How does a small protein grip a helical surface where greasy patches lie in among charged and polar side chains? Oily residues must find oily partners, and charges must meet their opposites without crowding their own kind. The target here is a four-helix bundle protein from an Acidobacteriota bacterium, and the binder is a minibinder of 71 residues.

Target sequence: MTPRELKTRTEEFSKAIVAFCAPLLEGVRTRDIARQLLRSGTAVDANYGSAQRGRSHDEFTARLGVVFDESSEAKGWLDLMQRAALIPETDALQSLQRESDELTRIFAVAYRTARAKQATKRAEKGKRRDSSIKQ

Starting binder sequence: MSEDDSKLPDDVFESLALNLISWLRDRGATPEQLRAMTREQLAEALVKQFGLAFTDAQVDRIWRNFQRLTQ

The predicted pose of the binder on its target:
Amino acid sequence: MTPRELKTRTEEFSKAIVAFCAPLLEGVRTRDIARQLLRSGTAVDANYGSAQRGRSHDEFTARLGVVFDESSEAKGWLDLMQRAALIPETDALQSLQRESDELTRIFAVAYRTARAKQATKRAEKGKRRDSSIKQ
Amino acid sequence: MSEDDSKLPDDVFESLALNLISWLRDRGATPEQLRAMTREQLAEALVKQFGLAFTDAQVDRIWRNFQRLTQ
Repeated sequence: MTPRELKTRTEEFSKAIVAFCAPLLEGVRTRDIARQLLRSGTAVDANYGSAQRGRSHDEFTARLGVVFDESSEAKGWLDLMQRAALIPETDALQSLQRESDELTRIFAVAYRTARAKQATKRAEKGKRRDSSIKQ
Repeated sequence: MSEDDSKLPDDVFESLALNLISWLRDRGATPEQLRAMTREQLAEALVKQFGLAFTDAQVDRIWRNFQRLTQ
């Protein structure tokens, strides 16, 4: 999956989350969890966009960590809604649970990869400085 | 989100504004262009991004957050 395809998925996830949460924000029983789901779910796309616009690998890596955390949190709120029977099991709930799980897995791998590359870049940078100094 | 919107915590509308800002930045909007947007342009962008009609009160709350965040 290309970065462009992944960006489209996070955008569609954000759109679906807002549509899903909107009626739940009107219900006394569902308002608080819907508020938290809306924040975390829309933050996935917002932070992934920021990661792609970042000007350094360090910023990209940090932003991917946030994307992973937010997708994992959104998954947690969706799973809670299902486990606690706060809403009927609908196709929308099941689809969002699956997408949040898939996005969490994707961003877990992306974050680990970015962290490994970050460590390699820092090690290479240290070698350059040492070579310069020894002149 | 139609009735009692004024009683929702502002973080819902902040989240929507943040997502809209990022969505517009992804499409090439500069910080200067975001600061120059009108309320009407923001309302149109919300429909394009989310496919939902927001009430005037909801748009006002998102607009205030959008303005604060794009300073």

Everything said here about structure and binding comes from computation; nothing has been measured at the bench.

The target's site is built from helices. Val18, Ala19, Ala22, Leu25 and Leu38 supply greasy surface, Lys7, Arg31, Arg35, Arg39 and Arg53 positive charge, Glu11, Glu26 and Asp45 negative charge, and Ser14 and Thr42 polar groups. The binder meets it mostly with its first helix, helped by the loop before it and by residues in and just after its third helix.

Each candidate below changes the parent sequence, meaning the best design so far. A mutation is carried forward only if it is predicted to improve on that parent. Try to guess each outcome before reading the answer.

Q: Arg27 lies near the end of the binder's first helix. What does R27K do?

A: The candidate is predicted to bind far more weakly, so the parent sequence stands. Binder Arg27 forms a salt bridge with the target's Glu11, and Lys27 forms one too. Charge is conserved and so is the listed contact, which means the contacts don't explain the size of the loss.

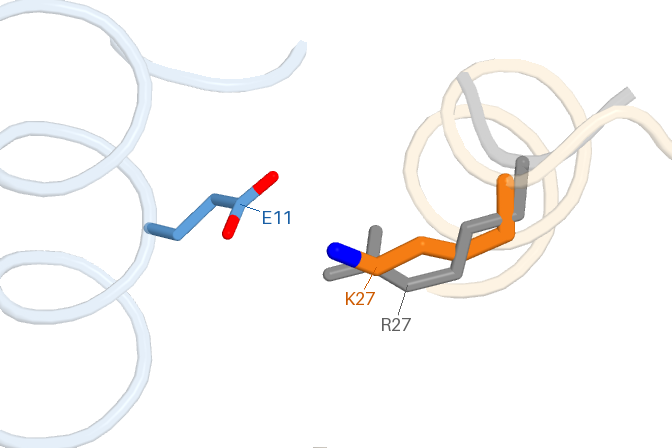
Close-up of R27K beside the target's Glu11, with the old side chain in gray, the new one in orange and the target's residue in blue. Only one of the repeated predictions is pictured each time, with dashes for its possible hydrogen bonds; the discussion ignores those that don't recur across predictions.

Q: Leu16 sits midway along the same binder helix. What happens with L16N?

A: The predicted effect is strongly negative, and Leu16 stays. In the parent sequence it rests against the target's Val18 and Leu38. With Asn16 the model no longer settles on a trustworthy bound arrangement, so no new contacts can be read. Probably a polar side chain is a poor partner for that greasy pair.

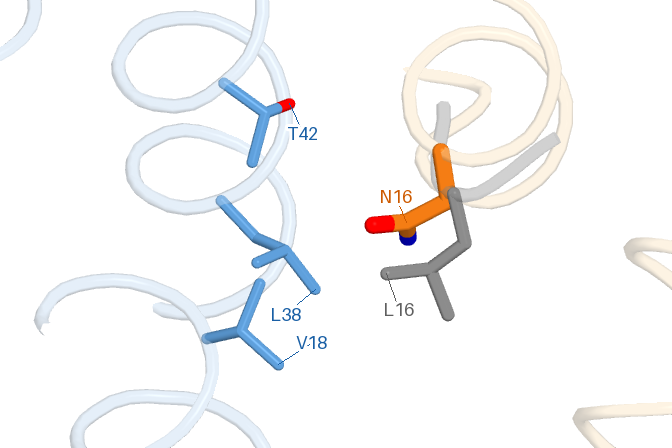
Close-up of L16N near the target's Val18, Leu38 and Thr42.

Q: Asn19 is one helical turn further along the binder. How does N19T fare?

A: It is far inferior by the score and is not kept. The side chain of Asn19 hydrogen-bonds to the target's Ser14 and to the backbone of its Thr42, and also packs against Thr42. Thr19 keeps only the packing, while binder Ser22 loses its hydrogen bond to the backbone of the target's Ala46. The lost hydrogen bonds likely account for much of the drop.

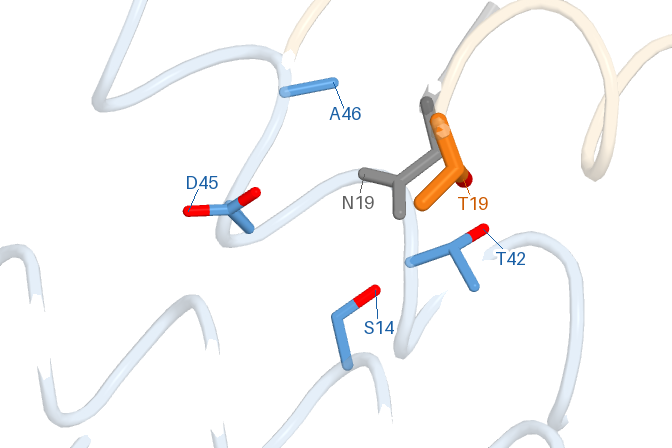
Close-up of N19T near the target's Ser14, Thr42, Asp45 and Ala46.

Q: At the same binder position, what does N19H do?

A: This candidate, too, is expected to reduce affinity by a large margin, and Asn19 remains. Histidine can also form hydrogen bonds, yet the model gives no dependable pose, so the fate of the contacts with the target's Ser14 and Thr42 is unknown. One plausible reason is that the larger ring doesn't fit where asparagine does.

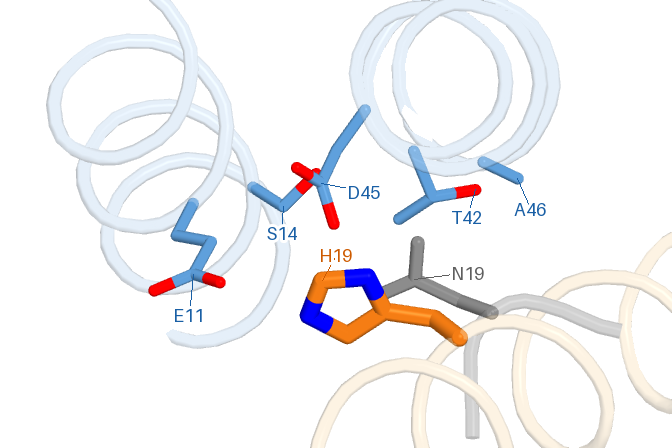
Close-up of N19H near the target's Glu11, Ser14, Thr42, Asp45 and Ala46.

Q: Ser15 lies in the first half of the binder's first helix. What is the effect of S15D?

A: Predicted binding becomes much weaker, and the parent sequence is unchanged. Ser15 only grazes the target's Leu38, Arg39 and Thr42. Asp15 packs against Arg39, a pairing of opposite charges that looks favorable on paper, while binder Leu8 lets go of the target's Arg31. That one lost contact hardly explains so large a fall.

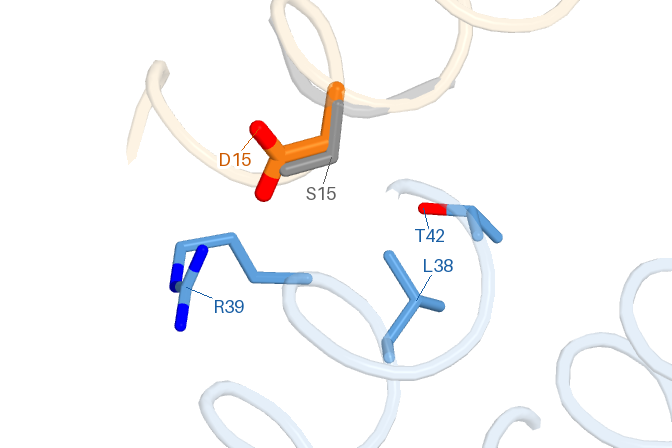
Close-up of S15D near the target's Leu38, Arg39 and Thr42.

Q: Leu8 is in the loop leading into the binder's first helix. What does L8I do?

A: The candidate is predicted to bind more tightly, so Ile8 is carried forward into a new parent sequence. Leu8 packs against the target's Arg31, whereas Ile8 packs against its Leu25. The gain may come from placing a greasy side chain on a greasy partner instead of a charged one.

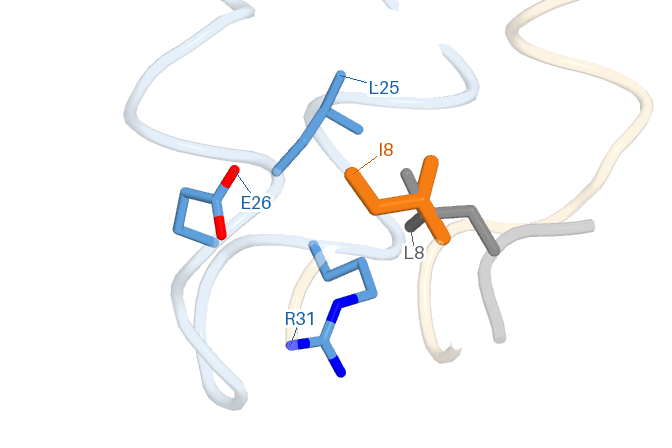
Close-up of L8I near the target's Leu25, Glu26 and Arg31.

Q: Arg25 is in the later part of the binder's first helix. With Ile8 now in the parent, what does R25K do?

A: The predicted effect is neutral, and Arg25 stays. Arg25 packs against the target's Arg53 despite the like charges, and Lys25 packs there as well. Elsewhere, the backbone of binder Ser22 gains a hydrogen bond to Arg53, while binder Leu52 loses its packing on the target's Ala19. Swapping one positive side chain for another probably changes little here.

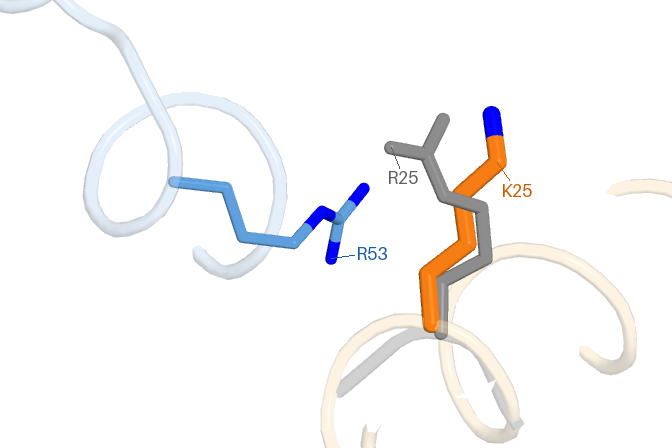
Close-up of R25K beside the target's Arg53.

Q: Leu52 sits in the loop after the binder's third helix. What about L52K?

A: By the score it is neither superior nor inferior, so the parent sequence is retained. Leu52 packs on the target's Val18 and Ala19; Lys52 gives that up for a faint touch on Ala22. Binder Asn19 gains a hydrogen bond to the target's Thr42, which may offset the lost greasy contact.

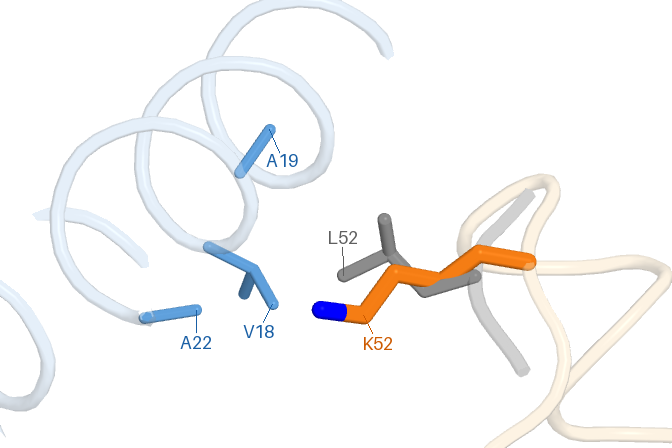
Close-up of L52K near the target's Val18, Ala19 and Ala22.

Q: Asp4 belongs to the loop at the start of the binder. What does D4L do?

A: No real change in affinity is expected, and Asp4 remains. Its negative charge lies close to that of the target's Glu26. Leu4 removes this clash of like charges and packs against Glu26, but a greasy side chain gains little from a charged neighbor, which may be why there is no overall benefit.

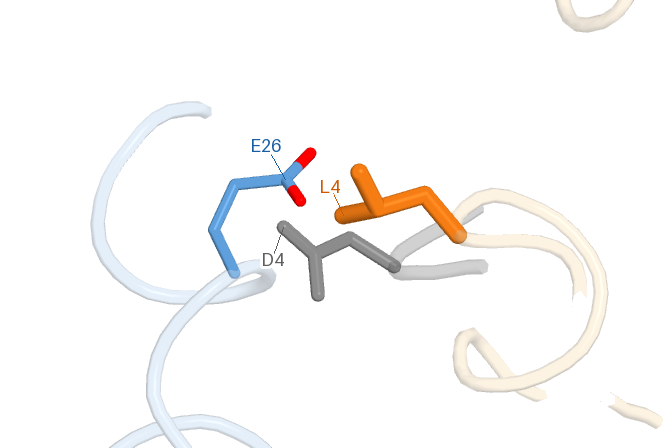
Close-up of D4L beside the target's Glu26.

Q: Val12 is near the start of the binder's first helix. How does V12Q perform?

A: It is predicted to bind far more weakly, and Val12 is kept. Val12 packs on the target's Leu25, Arg35 and Leu38; Gln12 keeps the last two but loses Leu25. Binder Ile8 also leaves Leu25, and binder Pro9 and Asp11 stop packing on Arg35. New contacts from binder Ser15 to Arg39 and Asn19 to Asp45 don't make up for this. A polar side chain probably suits the greasy Leu25 poorly.

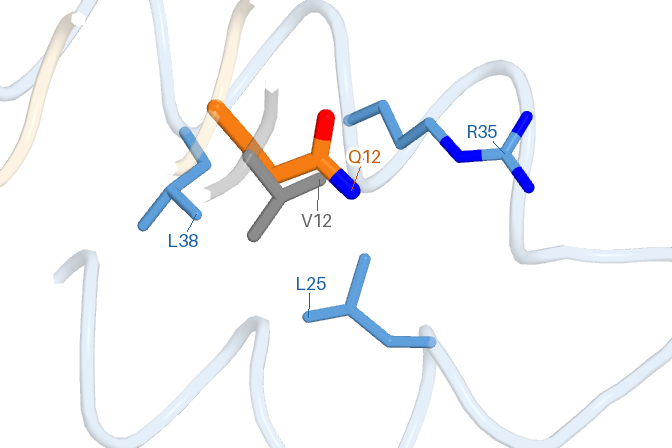
Close-up of V12Q near the target's Leu25, Arg35 and Leu38.

Q: Returning to binder Ser15, what does S15R do?

A: The candidate is expected to reduce affinity, plainly though not drastically, and is dropped. Arg15 packs on the target's Leu38 and Arg39, more contact than Ser15 makes, but it brings a positive charge up to that of Arg39. This repulsion may contribute to the loss. Binder Asp11 also stops packing on Arg35, and Asn19 trades its hydrogen bond to the backbone of Thr42 for one to that residue's side chain.

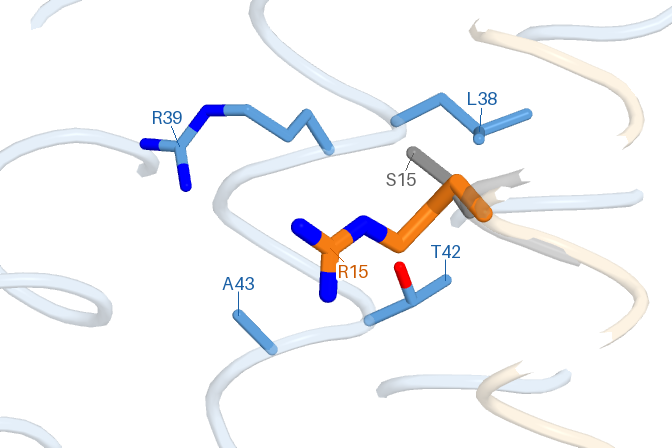
Close-up of S15R near the target's Leu38, Arg39, Thr42 and Ala43.

Q: What if the same binder residue is changed by S15P?

A: The predicted effect is strongly negative, so Ser15 stays. Pro15 packs on the target's Arg39, and binder Phe54 gains packing on Val18, but binder Pro9 and Asp11 lose their packing on Arg35. Proline commonly disturbs a helix because its backbone nitrogen has no hydrogen to share, and that is a likely cause here.

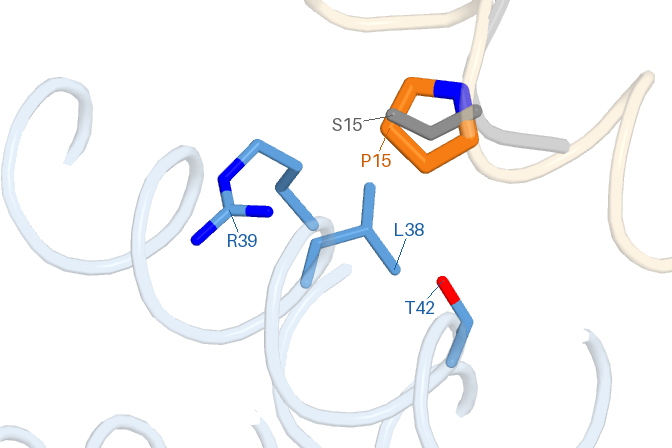
Close-up of S15P near the target's Leu38, Arg39 and Thr42.

Q: Asp26 lies toward the end of the binder's first helix. What is the result of D26Q?

A: Inferior by the score, by a plain margin; Asp26 is retained. Asp26 forms salt bridges with the target's Lys7 and Arg53, though it sits near the like charges of Glu11 and Asp45. Gln26 still packs on Lys7 but, being neutral, can form no salt bridge, which probably costs more than the relief from repulsion returns. Binder Ile8 and Leu16 also lose contact with Leu25 and Leu38, and Ser22 moves its hydrogen bond from the backbone of Ala46 to that of Asp45.

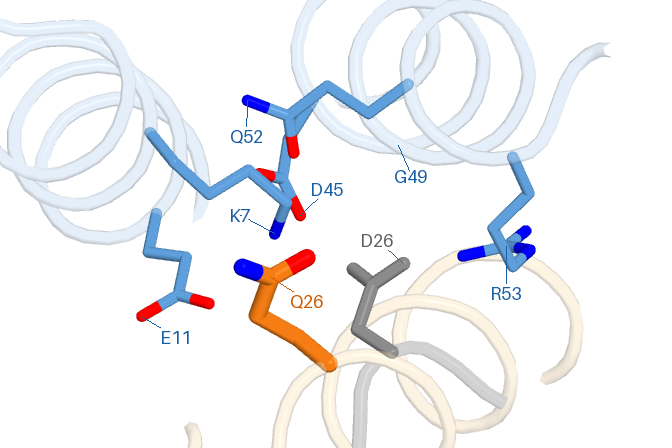
Close-up of D26Q near the target's Lys7, Glu11, Asp45, Gly49, Gln52 and Arg53.

Q: Gln49 is in the binder's third helix. What does Q49R do?

A: It is predicted to bind more tightly, and Arg49 joins Ile8 in the parent sequence. Gln49 merely brushes the target's Lys15. Arg49 packs on Glu11, hydrogen-bonds to its backbone and forms a salt bridge with Asp45. Binder Trp23 now packs on Glu11, Asn19 gains a hydrogen bond to Asp45, and the backbone of Ser22 gains one to Arg53. A positive charge set among acidic residues is the likely source of the improvement.

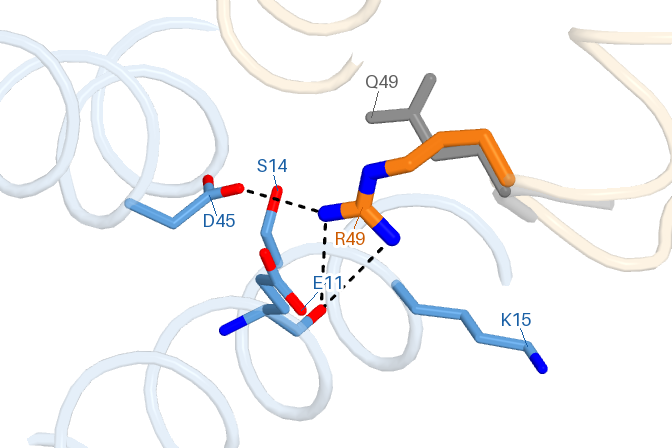
Close-up of Q49R near the target's Glu11, Ser14, Lys15 and Asp45.

Q: Asp11 is at the beginning of the binder's first helix. What does D11Y do?

A: The score is essentially level, so Asp11 stays. Asp11 packs on the target's Arg35 and forms a salt bridge with it. Tyr11 loses the salt bridge but packs on Arg35 and Arg39. The backbone of binder Lys7 gains a hydrogen bond to Arg35 and Ser15 packs on Arg39, while Val12 loses Leu25. The broader contact of the large aromatic ring may roughly balance the missing charge.

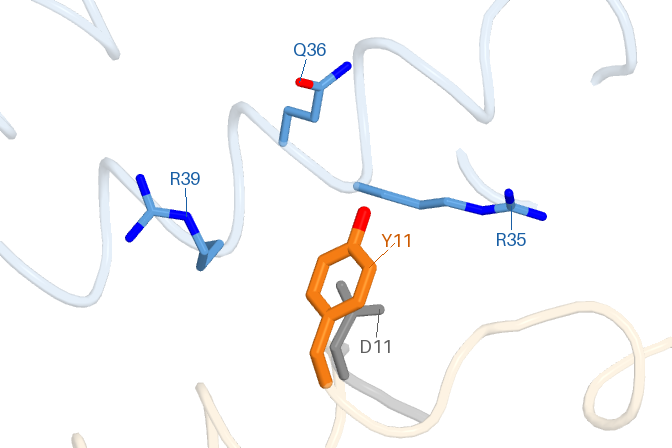
Close-up of D11Y near the target's Arg35, Gln36 and Arg39.

Q: Binder Asn19 comes up again. What does N19L do?

A: Predicted affinity falls steeply, and Asn19 is kept. In the current parent its side chain hydrogen-bonds to the target's Ser14 and Asp45 and to the backbone of Thr42. Leu19 leaves the model without a reliable pose. Its side chain cannot hydrogen-bond at all, a probable reason for the failure.

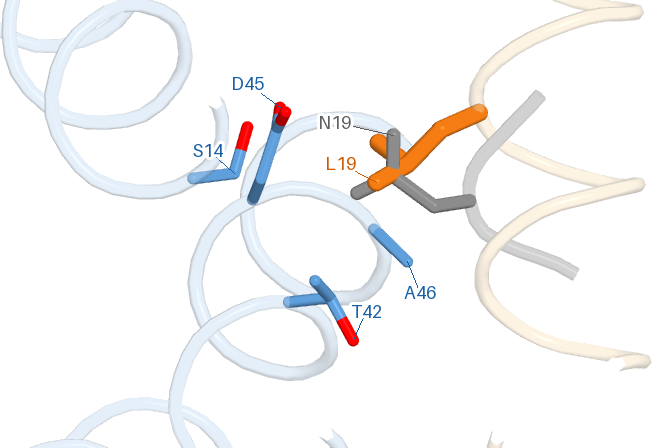
Close-up of N19L near the target's Ser14, Thr42, Asp45 and Ala46.

Q: Trp23 is in the later half of the binder's first helix. How does W23K turn out?

A: This candidate is far inferior by the score, and Trp23 remains. Trp23 packs on the target's Glu11. Lys23 packs on Glu11 and Asp45 and forms salt bridges with them, yet binder Ile8 loses Leu25 and Leu16 loses Val18. Contacts gained by binder Ser15, Asp26 and Phe50 don't rescue it. Perhaps the bulk of the aromatic ring matters more here than extra charge pairing.

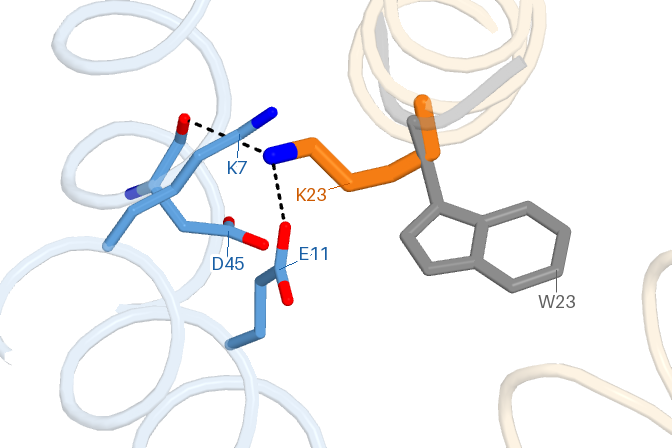
Close-up of W23K near the target's Lys7, Glu11 and Asp45.

Q: Met1 is the first residue of the binder, in a loop. What does M1I do?

A: The prediction barely moves, and Met1 stays. Met1 packs on the target's Ala22, while Ile1 has no lasting contact with the target. That contact apparently contributes little to the predicted binding.

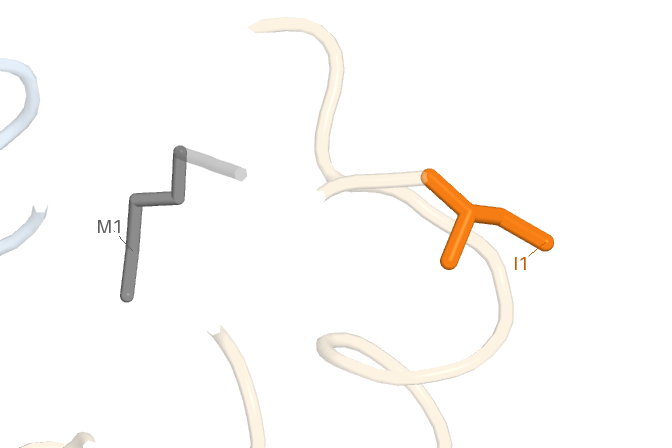
Close-up of M1I, with the old binder laid onto the new pose and no target residue near enough to be drawn.

Q: Binder Arg25 is changed once more. What does R25M do?

A: It is expected neither to enhance nor to reduce affinity appreciably, so Arg25 is kept. Met25 packs on the target's Arg53 just as Arg25 does, without the like charge. Removing that repulsion brings no visible gain, perhaps because the packing counts for more than the charge.

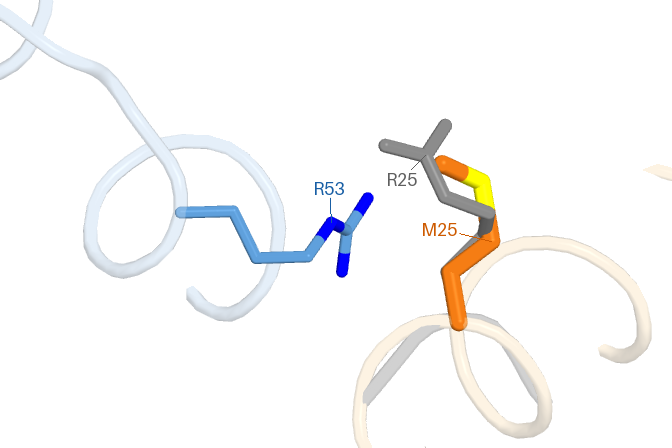
Close-up of R25M beside the target's Arg53.

The overall best is the parent sequence carrying L8I and Q49R, which is predicted to bind far more tightly than the starting design.

Final binder sequence: MSEDDSKIPDDVFESLALNLISWLRDRGATPEQLRAMTREQLAEALVKRFGLAFTDAQVDRIWRNFQRLTQ

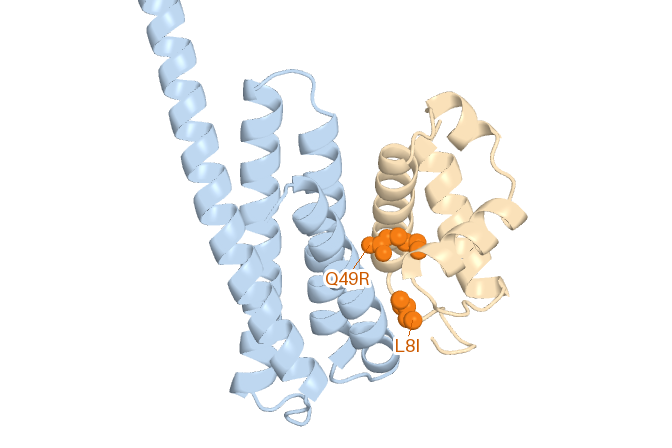
The whole final complex, with the target in pale blue, the binder in pale orange and the side chains that differ from the start as orange spheres.

What does this target want from a binder? The predictions favor a first helix that offers greasy side chains to the target's greasy strip: Val12 toward Leu25 and Leu38, and Leu16 toward Val18 and Leu38. Polar replacements at either position are predicted to be costly. In the loop before that helix, Ile8 on Leu25 is preferred to leucine.

Position 19 calls for asparagine among the residues tried. Threonine, histidine and leucine all fare far worse, so neither a polar group nor a greasy one is enough by itself. Trp23 also appears hard to replace, at least with lysine.

Charge works best where it meets its opposite. Asp26 suits Lys7 and Arg53, and Arg49 suits Glu11 and Asp45. Arg27 is favored over lysine beside Glu11, though the contacts leave the reason open. Charge pairing is no guarantee, however: Lys23 makes new salt bridges and still loses badly.

Position 15 is best left as serine among the options seen, since aspartate, arginine and proline all do worse even though each touches the target more firmly. Positions 1, 4, 11, 25 and 52 tolerate the changes tried, so they seem to carry less of the predicted binding and may offer room for other needs.

The things to avoid, then, are polar side chains against the greasy strip, proline within the first helix, and the assumption that one more contact must improve the predicted affinity.